Designing a nanobody against ClpS

A tryptophan on a helix of ClpS, the bacterial Clp protease adaptor, is surrounded by side chains from the starting nanobody. All structures and outcomes here are computed rather than measured.

Target: MAAPEELHHMKMPTRLGGPVETPDVQDLESTDIAVAPPWMTILHNCDCHTFEEVVKQLMKAIGCSEERGWELAWQVHNTGKAVVKVAPEAECVRVGNILAAIGLIVTVTQS

Starting binder: QWQLVESGGGLVQAGGSLRLSCTASGFTFSDLIFGWYRQTAGNEREWVALITTRGLALYADSVKGRFTISRDNAKNTVYLQMNSLKPEDTAVYYCTAAPGRRLSGRYSYWGQGTPVTVSS

This is the structural model for those sequences.
Amino acid sequence: MAAPEELHHMKMPTRLGGPVETPDVQDLESTDIAVAPPWMTILHNCDCHTFEEVVKQLMKAIGCSEERGWELAWQVHNTGKAVVKVAPEAECVRVGNILAAIGLIVTVTQS
Amino acid sequence: QWQLVESGGGLVQAGGSLRLSCTASGFTFSDLIFGWYRQTAGNEREWVALITTRGLALYADSVKGRFTISRDNAKNTVYLQMNSLKPEDTAVYYCTAAPGRRLSGRYSYWGQGTPVTVSS
């Protein structure tokens, strides 16, 4: 699945290049990072798979126990969605691709 | 037609036990996943436990070690054994069932609920 498109019309400065302003502390490398809020892989409900198929694919995608896979699948069934991974973007995309490989509906978005 | 009927609720002192039953009719019982939810006034339903068609049991963290879900396919009945009850367990308890396959949509069947009150 795809990341949300609505973020496209947000005006965000490209954060590359040197620092914008530094106080009198010249060489302090602070992380400006607020930057790296974690990403999420979100699994959405669909009519296309059994619980067992979803659990098996979750175990493959995130390395969870069968018990945790059932907990997540049951959450998706009852509430419509579940966050199945909170991680840096590349890992959330990797997880999302494994889930999507059998046609599960996923989104990857930044928290 | 199909029906899920809960029983076994009631008033019990903290530290006590109750066993809830959910009898299903009009289904092929062995094909269903069953769960228990509970609801206090003004709040959304809270998942408590589920049991799969193959008998794997799972629990919410708030009840692990105190509650046990089981199924008896010969009696078309699912049980929730609730031990070491706390006032926080006071709620209406609902049995729910879903097909083990989701072929044509999300279908959950719900019972009418059985109230449980735990007094201190």
């Amino acid at each position: 699945m795809a990341a949300p498109e609505e973020l496209h019309h947000m005006k965000m400065p490209t954060r590359l290049g040197g620092p914008v302003e530094t106080p009198d502390v010249q060489d302090l490398e602070s992380t400006d990072i607020a930057v790296a809020p974690p990403w999420m892989t979100i699994l959405h409900n669909c009519d296309c798979h059994t619980f067992e198929e979803v659990v098996k694919q979750l175990m493959k995608a995130i390395g969870c126990s069968e018990e945790r896979g059932w907990e997540l699948a049951w959450q998706v069934h009852n509430t419509g969605k579940a966050v199945v991974k909170v991680a840096p973007e590349a890992e959330c995309v990797r997880v999302g691709n494994i889930l999507a490989a059998i046609g599960l509906i996923v989104t990857v978005t930044q928290s | 037609q199909w029906q899920l009927v809960e029983s076994g609720g009631g008033l019990v002192q903290a530290g006590g036990s109750l066993r809830l039953s959910c009898t299903a009719s009009g289904f092929t019982f062995s094909d269903l996943i069953f769960g228990w939810y509970r609801q206090t006034a003004g709040n959304e339903r809270e998942w408590v436990a589920l049991i799969t068609t193959r008998g794997l049991a799972l629990y919410a963290d708030s009840v692990k070690g105190r509650f046990t879900i089981s199924r008896d396919n010969a009696k078309n009945t699912v049980y929730l054994q609730m031990n070491s009850l706390k006032p926080e367990d006071t709620a209406v308890y609902y049995c729910t069932a879903a097909p083990g396959r989701r072929l044509s949509g999300r279908y959950s069947y719900w019972g009418q609920g059985t109230p449980v009150t735990v007094s201190s």

That tryptophan is target Trp74, with residues numbered sequentially along each chain. Each mutation is made in the binder and compared with the reference, the best design so far.

1. How is Pro99→Leu expected to compare with the reference? Prediction: likely comparable, so proline stays. Both side chains at this CDR3 position only graze target Phe51. Binder Ser108 loses a hydrogen bond to target His77 without apparent cost.

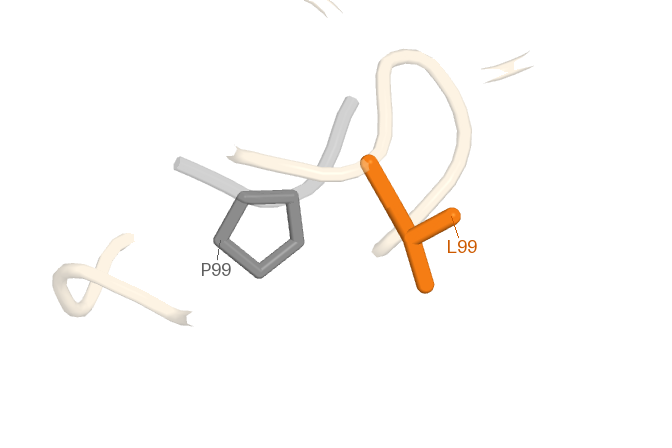
Pro99→Leu, with the old side chain gray and the new orange; target residues, otherwise blue, are too distant to appear. In every panel, a dashed line is a polar contact in that particular model; some don't hold up in repeat predictions, and the text doesn't count them.

2. Does Leu103→Trp damage binding? Prediction: no, binding improves greatly, and this mutant becomes the reference. Leucine in CDR3 merely brushes target Asp47. Tryptophan settles among target Leu43, Cys46, Phe51, Val54, Val76, Leu104 and their neighbours, hydrogen bonds to the Ala73 backbone, and pairs backbone to backbone with His49. Its large ring probably fills a mostly hydrophobic pocket. Binder Gly100 also gains a backbone hydrogen bond with target Phe51.

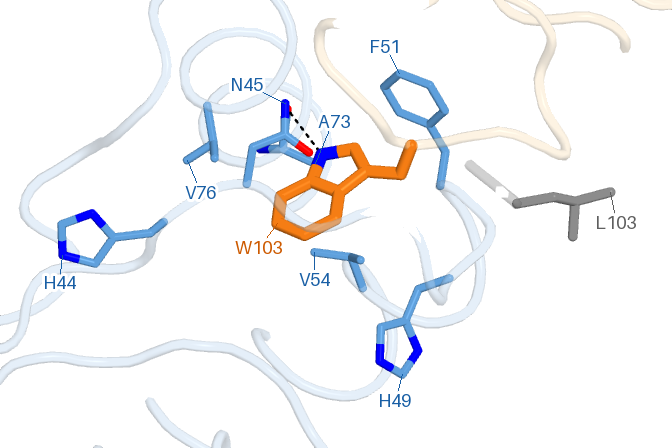
Leu103→Trp, old binder overlaid on the new pose, with target His49, Phe51, Val54, Ala73 and Val76.

3. If only improved binding counts, does Ser108→Tyr qualify? Prediction: no, binding drops sharply. Serine in CDR3 rests against target His77 and hydrogen bonds to Asn78, whereas tyrosine finds no stable contact. The ring may be too bulky for this polar spot, and serine stays.

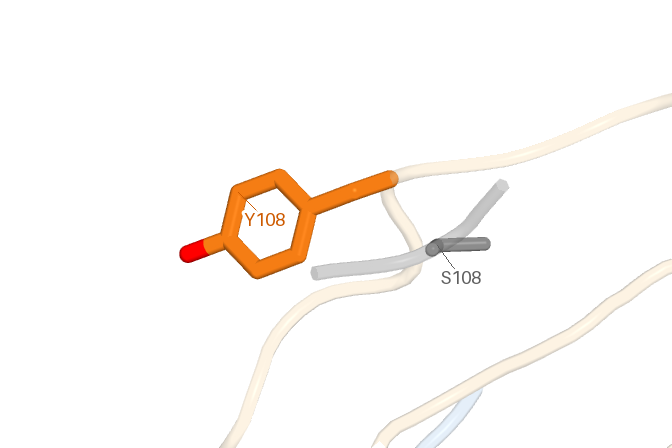
Ser108→Tyr, old binder overlaid on the new pose, with no target residue in range.

4. Is Arg54→Lys helpful, harmful or neutral? Prediction: neutral, so arginine remains. Either side chain reaches from CDR2 to form a salt bridge with target Glu52, which suggests the two positive groups are interchangeable here.

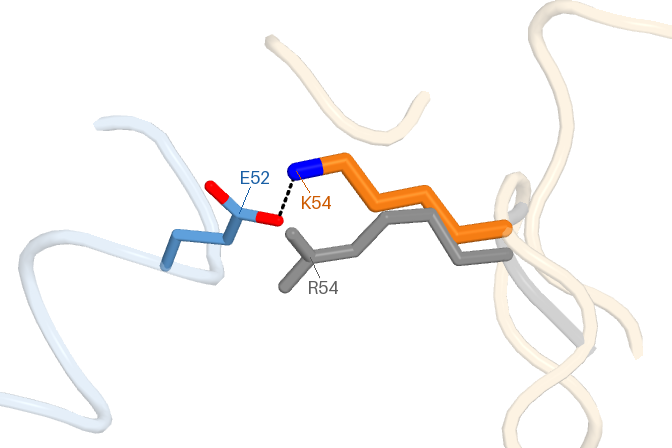
Arg54→Lys beside target Glu52.

5. Does Ile33→Phe strengthen or weaken the complex? Prediction: it weakens it greatly and is discarded. Both CDR1 residues touch target Phe51, Trp70 and Trp74. However, binder Gly100 loses its backbone bond, and binder Trp103 loses contact with target His77. A ring wedged into this aromatic cluster may displace CDR3.

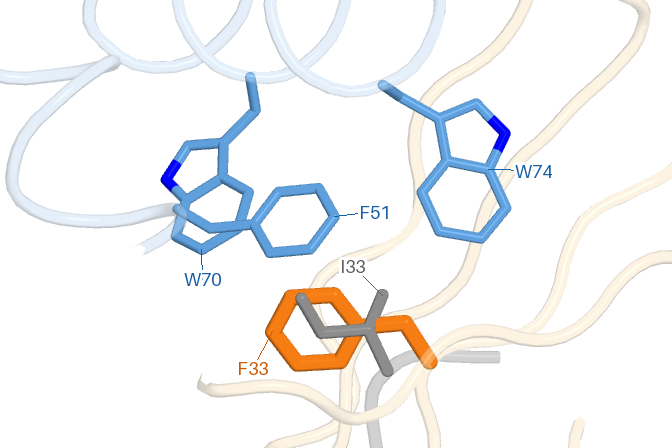
Ile33→Phe with target Phe51, Trp70 and Trp74.

6. Is Ser108→Asp likely to hurt the interaction? Prediction: yes, so serine is kept. Aspartate hydrogen bonds to target His77 but gives up the bond to Asn78, and contacts shift across the interface. A small, uncharged hydroxyl seems to suit this end of the helix better.

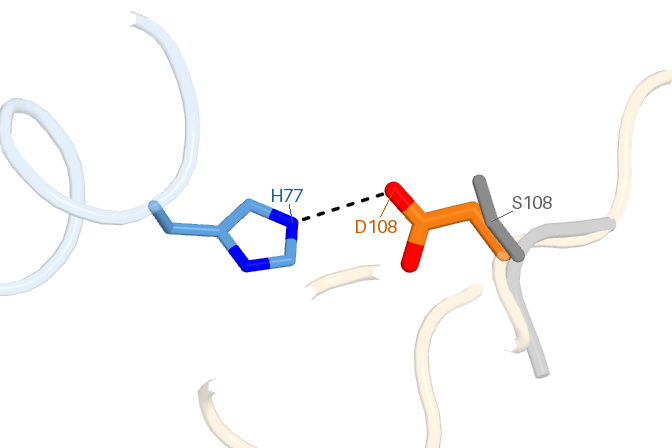
Ser108→Asp, old binder overlaid on the new pose, beside target His77.

7. What is the expected effect of Ser108→Gly? Prediction: likely impaired binding, leaving the reference unchanged. Glycine loses the bond to target Asn78 and scarcely reaches His77, which also loses its contacts with binder Trp103 and Tyr107. Small size alone appears insufficient.

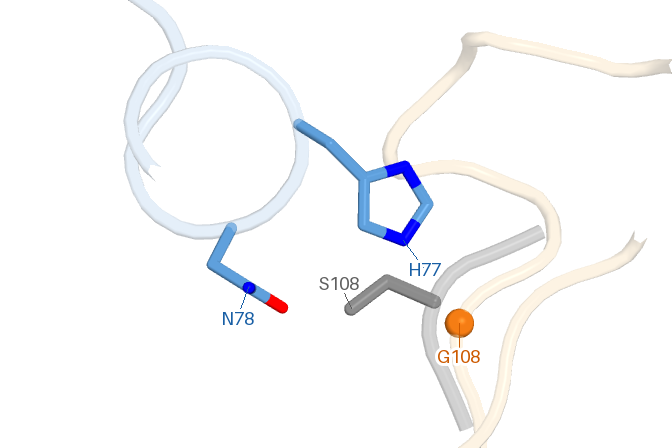
Ser108→Gly with target His77 and Asn78.

8. Does Leu58→Arg damage binding? Prediction: it does, and the mutant is dropped. Leucine in CDR2 lies against target Glu67 and Trp70. Arginine touches only Glu67 and forms no salt bridge despite the opposite charge, perhaps because its long side chain fits poorly.

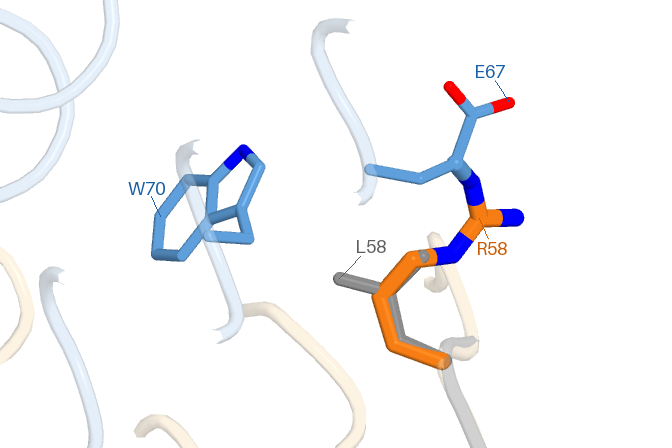
Leu58→Arg, old binder overlaid on the new pose, with target Glu67 and Trp70.

9. Does Ile33→Tyr qualify as an improvement? Prediction: no, binding goes down, so isoleucine stays. Tyrosine keeps the three aromatic partners and adds a hydrogen bond to target Glu52. Yet binder Trp47 and Trp103 lose contact with target Trp74 and His77, respectively, again suggesting that a ring crowds its neighbours.

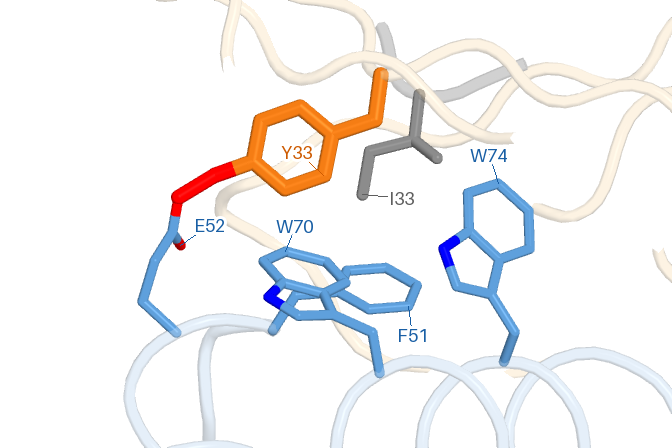
Ile33→Tyr with target Phe51, Glu52, Trp70 and Trp74.

10. Does Gly100→Glu help, hurt or make no difference? Prediction: it helps, and it joins Trp103 in the reference. Glutamate keeps the backbone bond with target Phe51, adds packing against Phe51 and Glu52, and hydrogen bonds to the Glu52 backbone. These contacts, or a less flexible CDR3 without glycine, may outweigh repulsion between the two acids.

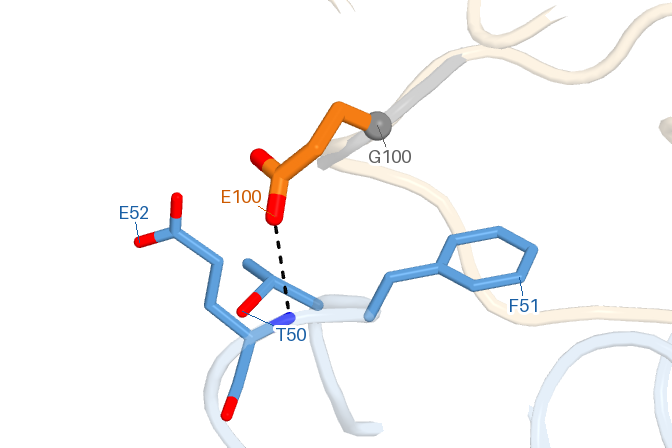
Gly100→Glu with target Thr50, Phe51 and Glu52.

11. With binder Glu100 in place, does Arg54→Lys strengthen or weaken the complex? Prediction: neither, so arginine is retained. Lysine again preserves the salt bridge with target Glu52.

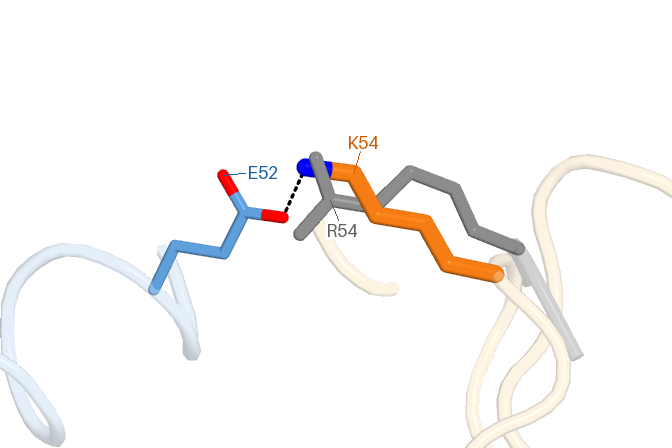
Arg54→Lys next to target Glu52.

12. Is Leu58→Val likely to hurt the interaction? Prediction: no, it should help, and valine is carried forward. It keeps contact with target Glu67 and gives up Trp70, while binder Leu56 gains contact with target Glu66. The shorter side chain may let CDR2 settle more comfortably against the helix.

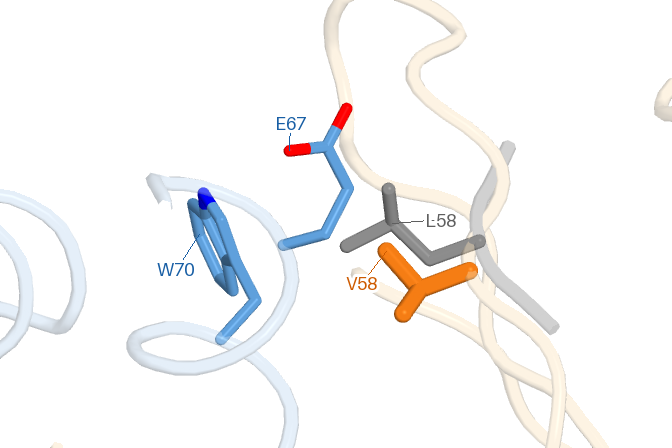
Leu58→Val with target Glu67 and Trp70.

13. How should Glu100→Asp compare with the reference? Prediction: likely comparable, so glutamate stays. The shorter aspartate retains only the backbone bond with target Phe51. That suggests glutamate's extra contacts matter less than the shape or rigidity of the backbone.

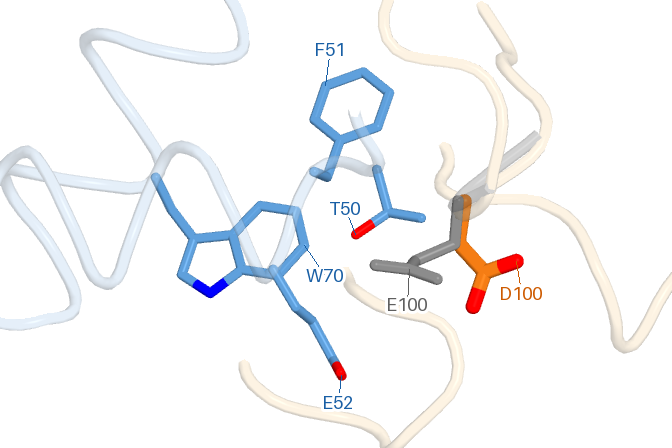
Glu100→Asp with target Thr50, Phe51, Glu52 and Trp70.

14. Does Ile33→Val damage binding? Prediction: no, binding holds steady, and the reference stands. Valine still meets target Trp70 and Trp74 but no longer reaches Phe51, and binder Arg54 loses its bridge to target Glu52. A compact, branched side chain against the two tryptophans appears sufficient.

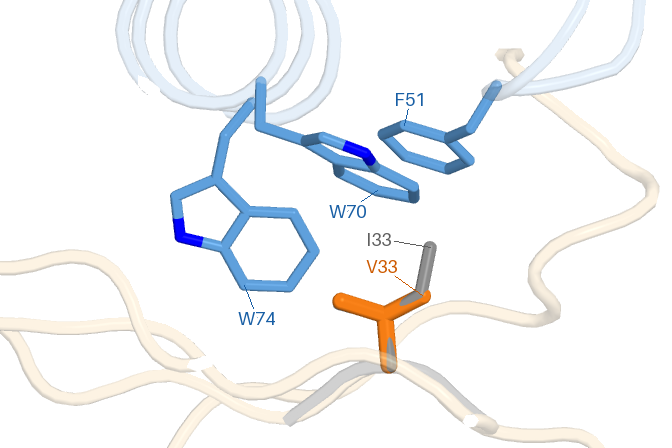
Ile33→Val with target Phe51, Trp70 and Trp74.

15. Does Trp103→Tyr earn a place by improving binding? Prediction: no, binding falls, so tryptophan remains. Tyrosine keeps the backbone bond with target His49 but loses the hydrogen bond to Ala73 and packing against Leu43, Asn45, His49 and Leu104. A single ring probably fills the pocket less completely.

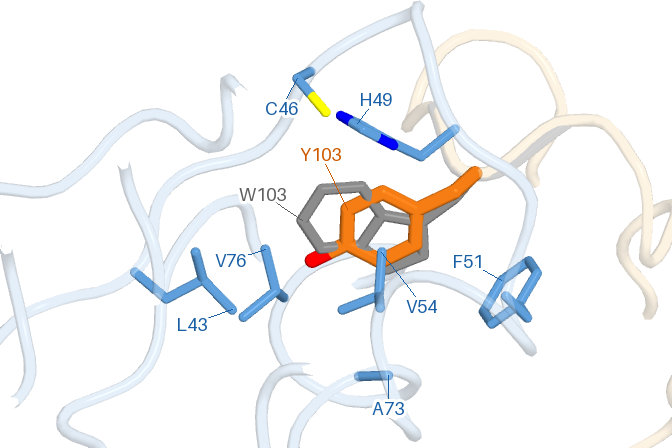
Trp103→Tyr with target Leu43, Cys46, His49, Phe51, Val54, Ala73 and Val76.

16. Is Val58→His helpful, harmful or neutral? Prediction: harmful, so valine stays. Histidine touches target Glu66 and Trp70 as well as Glu67, and binder Tyr59 and Lys64 gain polar contacts with that last residue. Binder Leu56, though, loses contact with target Glu66. The added contacts do not explain the decline, which may reflect the ring's bulk.

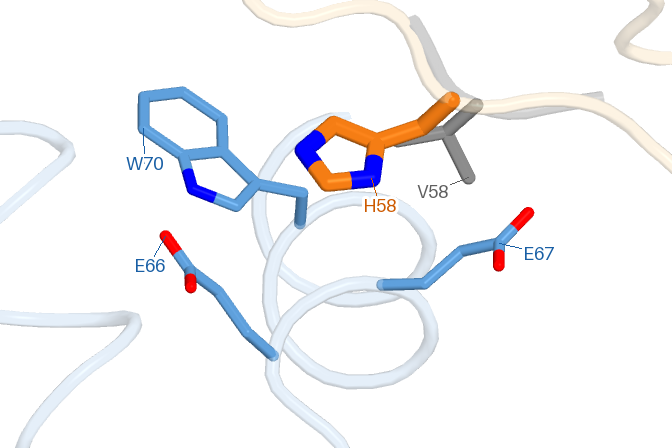
Val58→His with target Glu66, Glu67 and Trp70.

17. Does Gly35→Asn strengthen or weaken the complex? Prediction: neither, so glycine is kept. Asparagine in CDR1 leans on target Trp74, which glycine hardly reaches, but binder Trp47 loses contact with that same ring. Gains and losses across the interface seem to cancel.

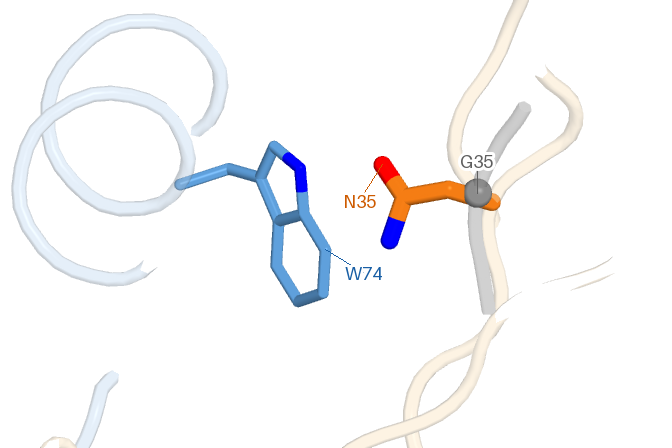
Gly35→Asn beside target Trp74.

The best design carries Leu103→Trp, Gly100→Glu and Leu58→Val. Its interface is modelled with confidence, and it is predicted to bind far better than the start.

Final binder: QWQLVESGGGLVQAGGSLRLSCTASGFTFSDLIFGWYRQTAGNEREWVALITTRGLAVYADSVKGRFTISRDNAKNTVYLQMNSLKPEDTAVYYCTAAPERRWSGRYSYWGQGTPVTVSS

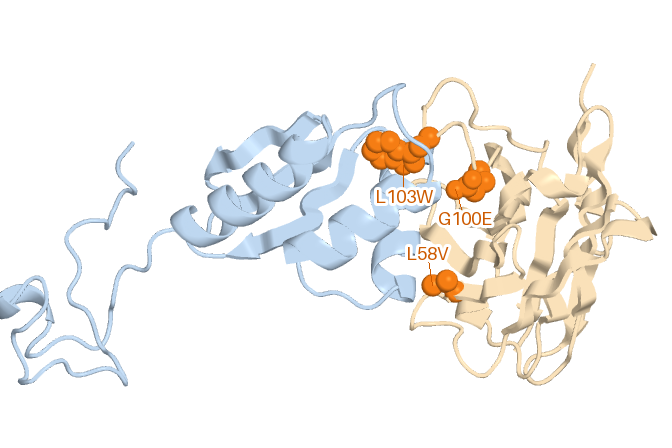
The final complex, with the target pale blue, the binder pale orange and the mutated side chains as orange spheres.

Above all, the predictions favor tryptophan at binder position 103, filling the hydrophobic pocket and bonding to the target Ala73 backbone. They also favor isoleucine or valine at binder position 33 against the aromatic cluster, and serine at 108 to reach target Asn78. Elsewhere on the binder, they favor valine at 58, and glutamate or aspartate at 100 with its backbone paired to target Phe51, while arginine and lysine serve equally at 54. They disfavor aromatic rings at 33, arginine or histidine at 58, leucine or tyrosine at 103, and tyrosine, aspartate or glycine at 108.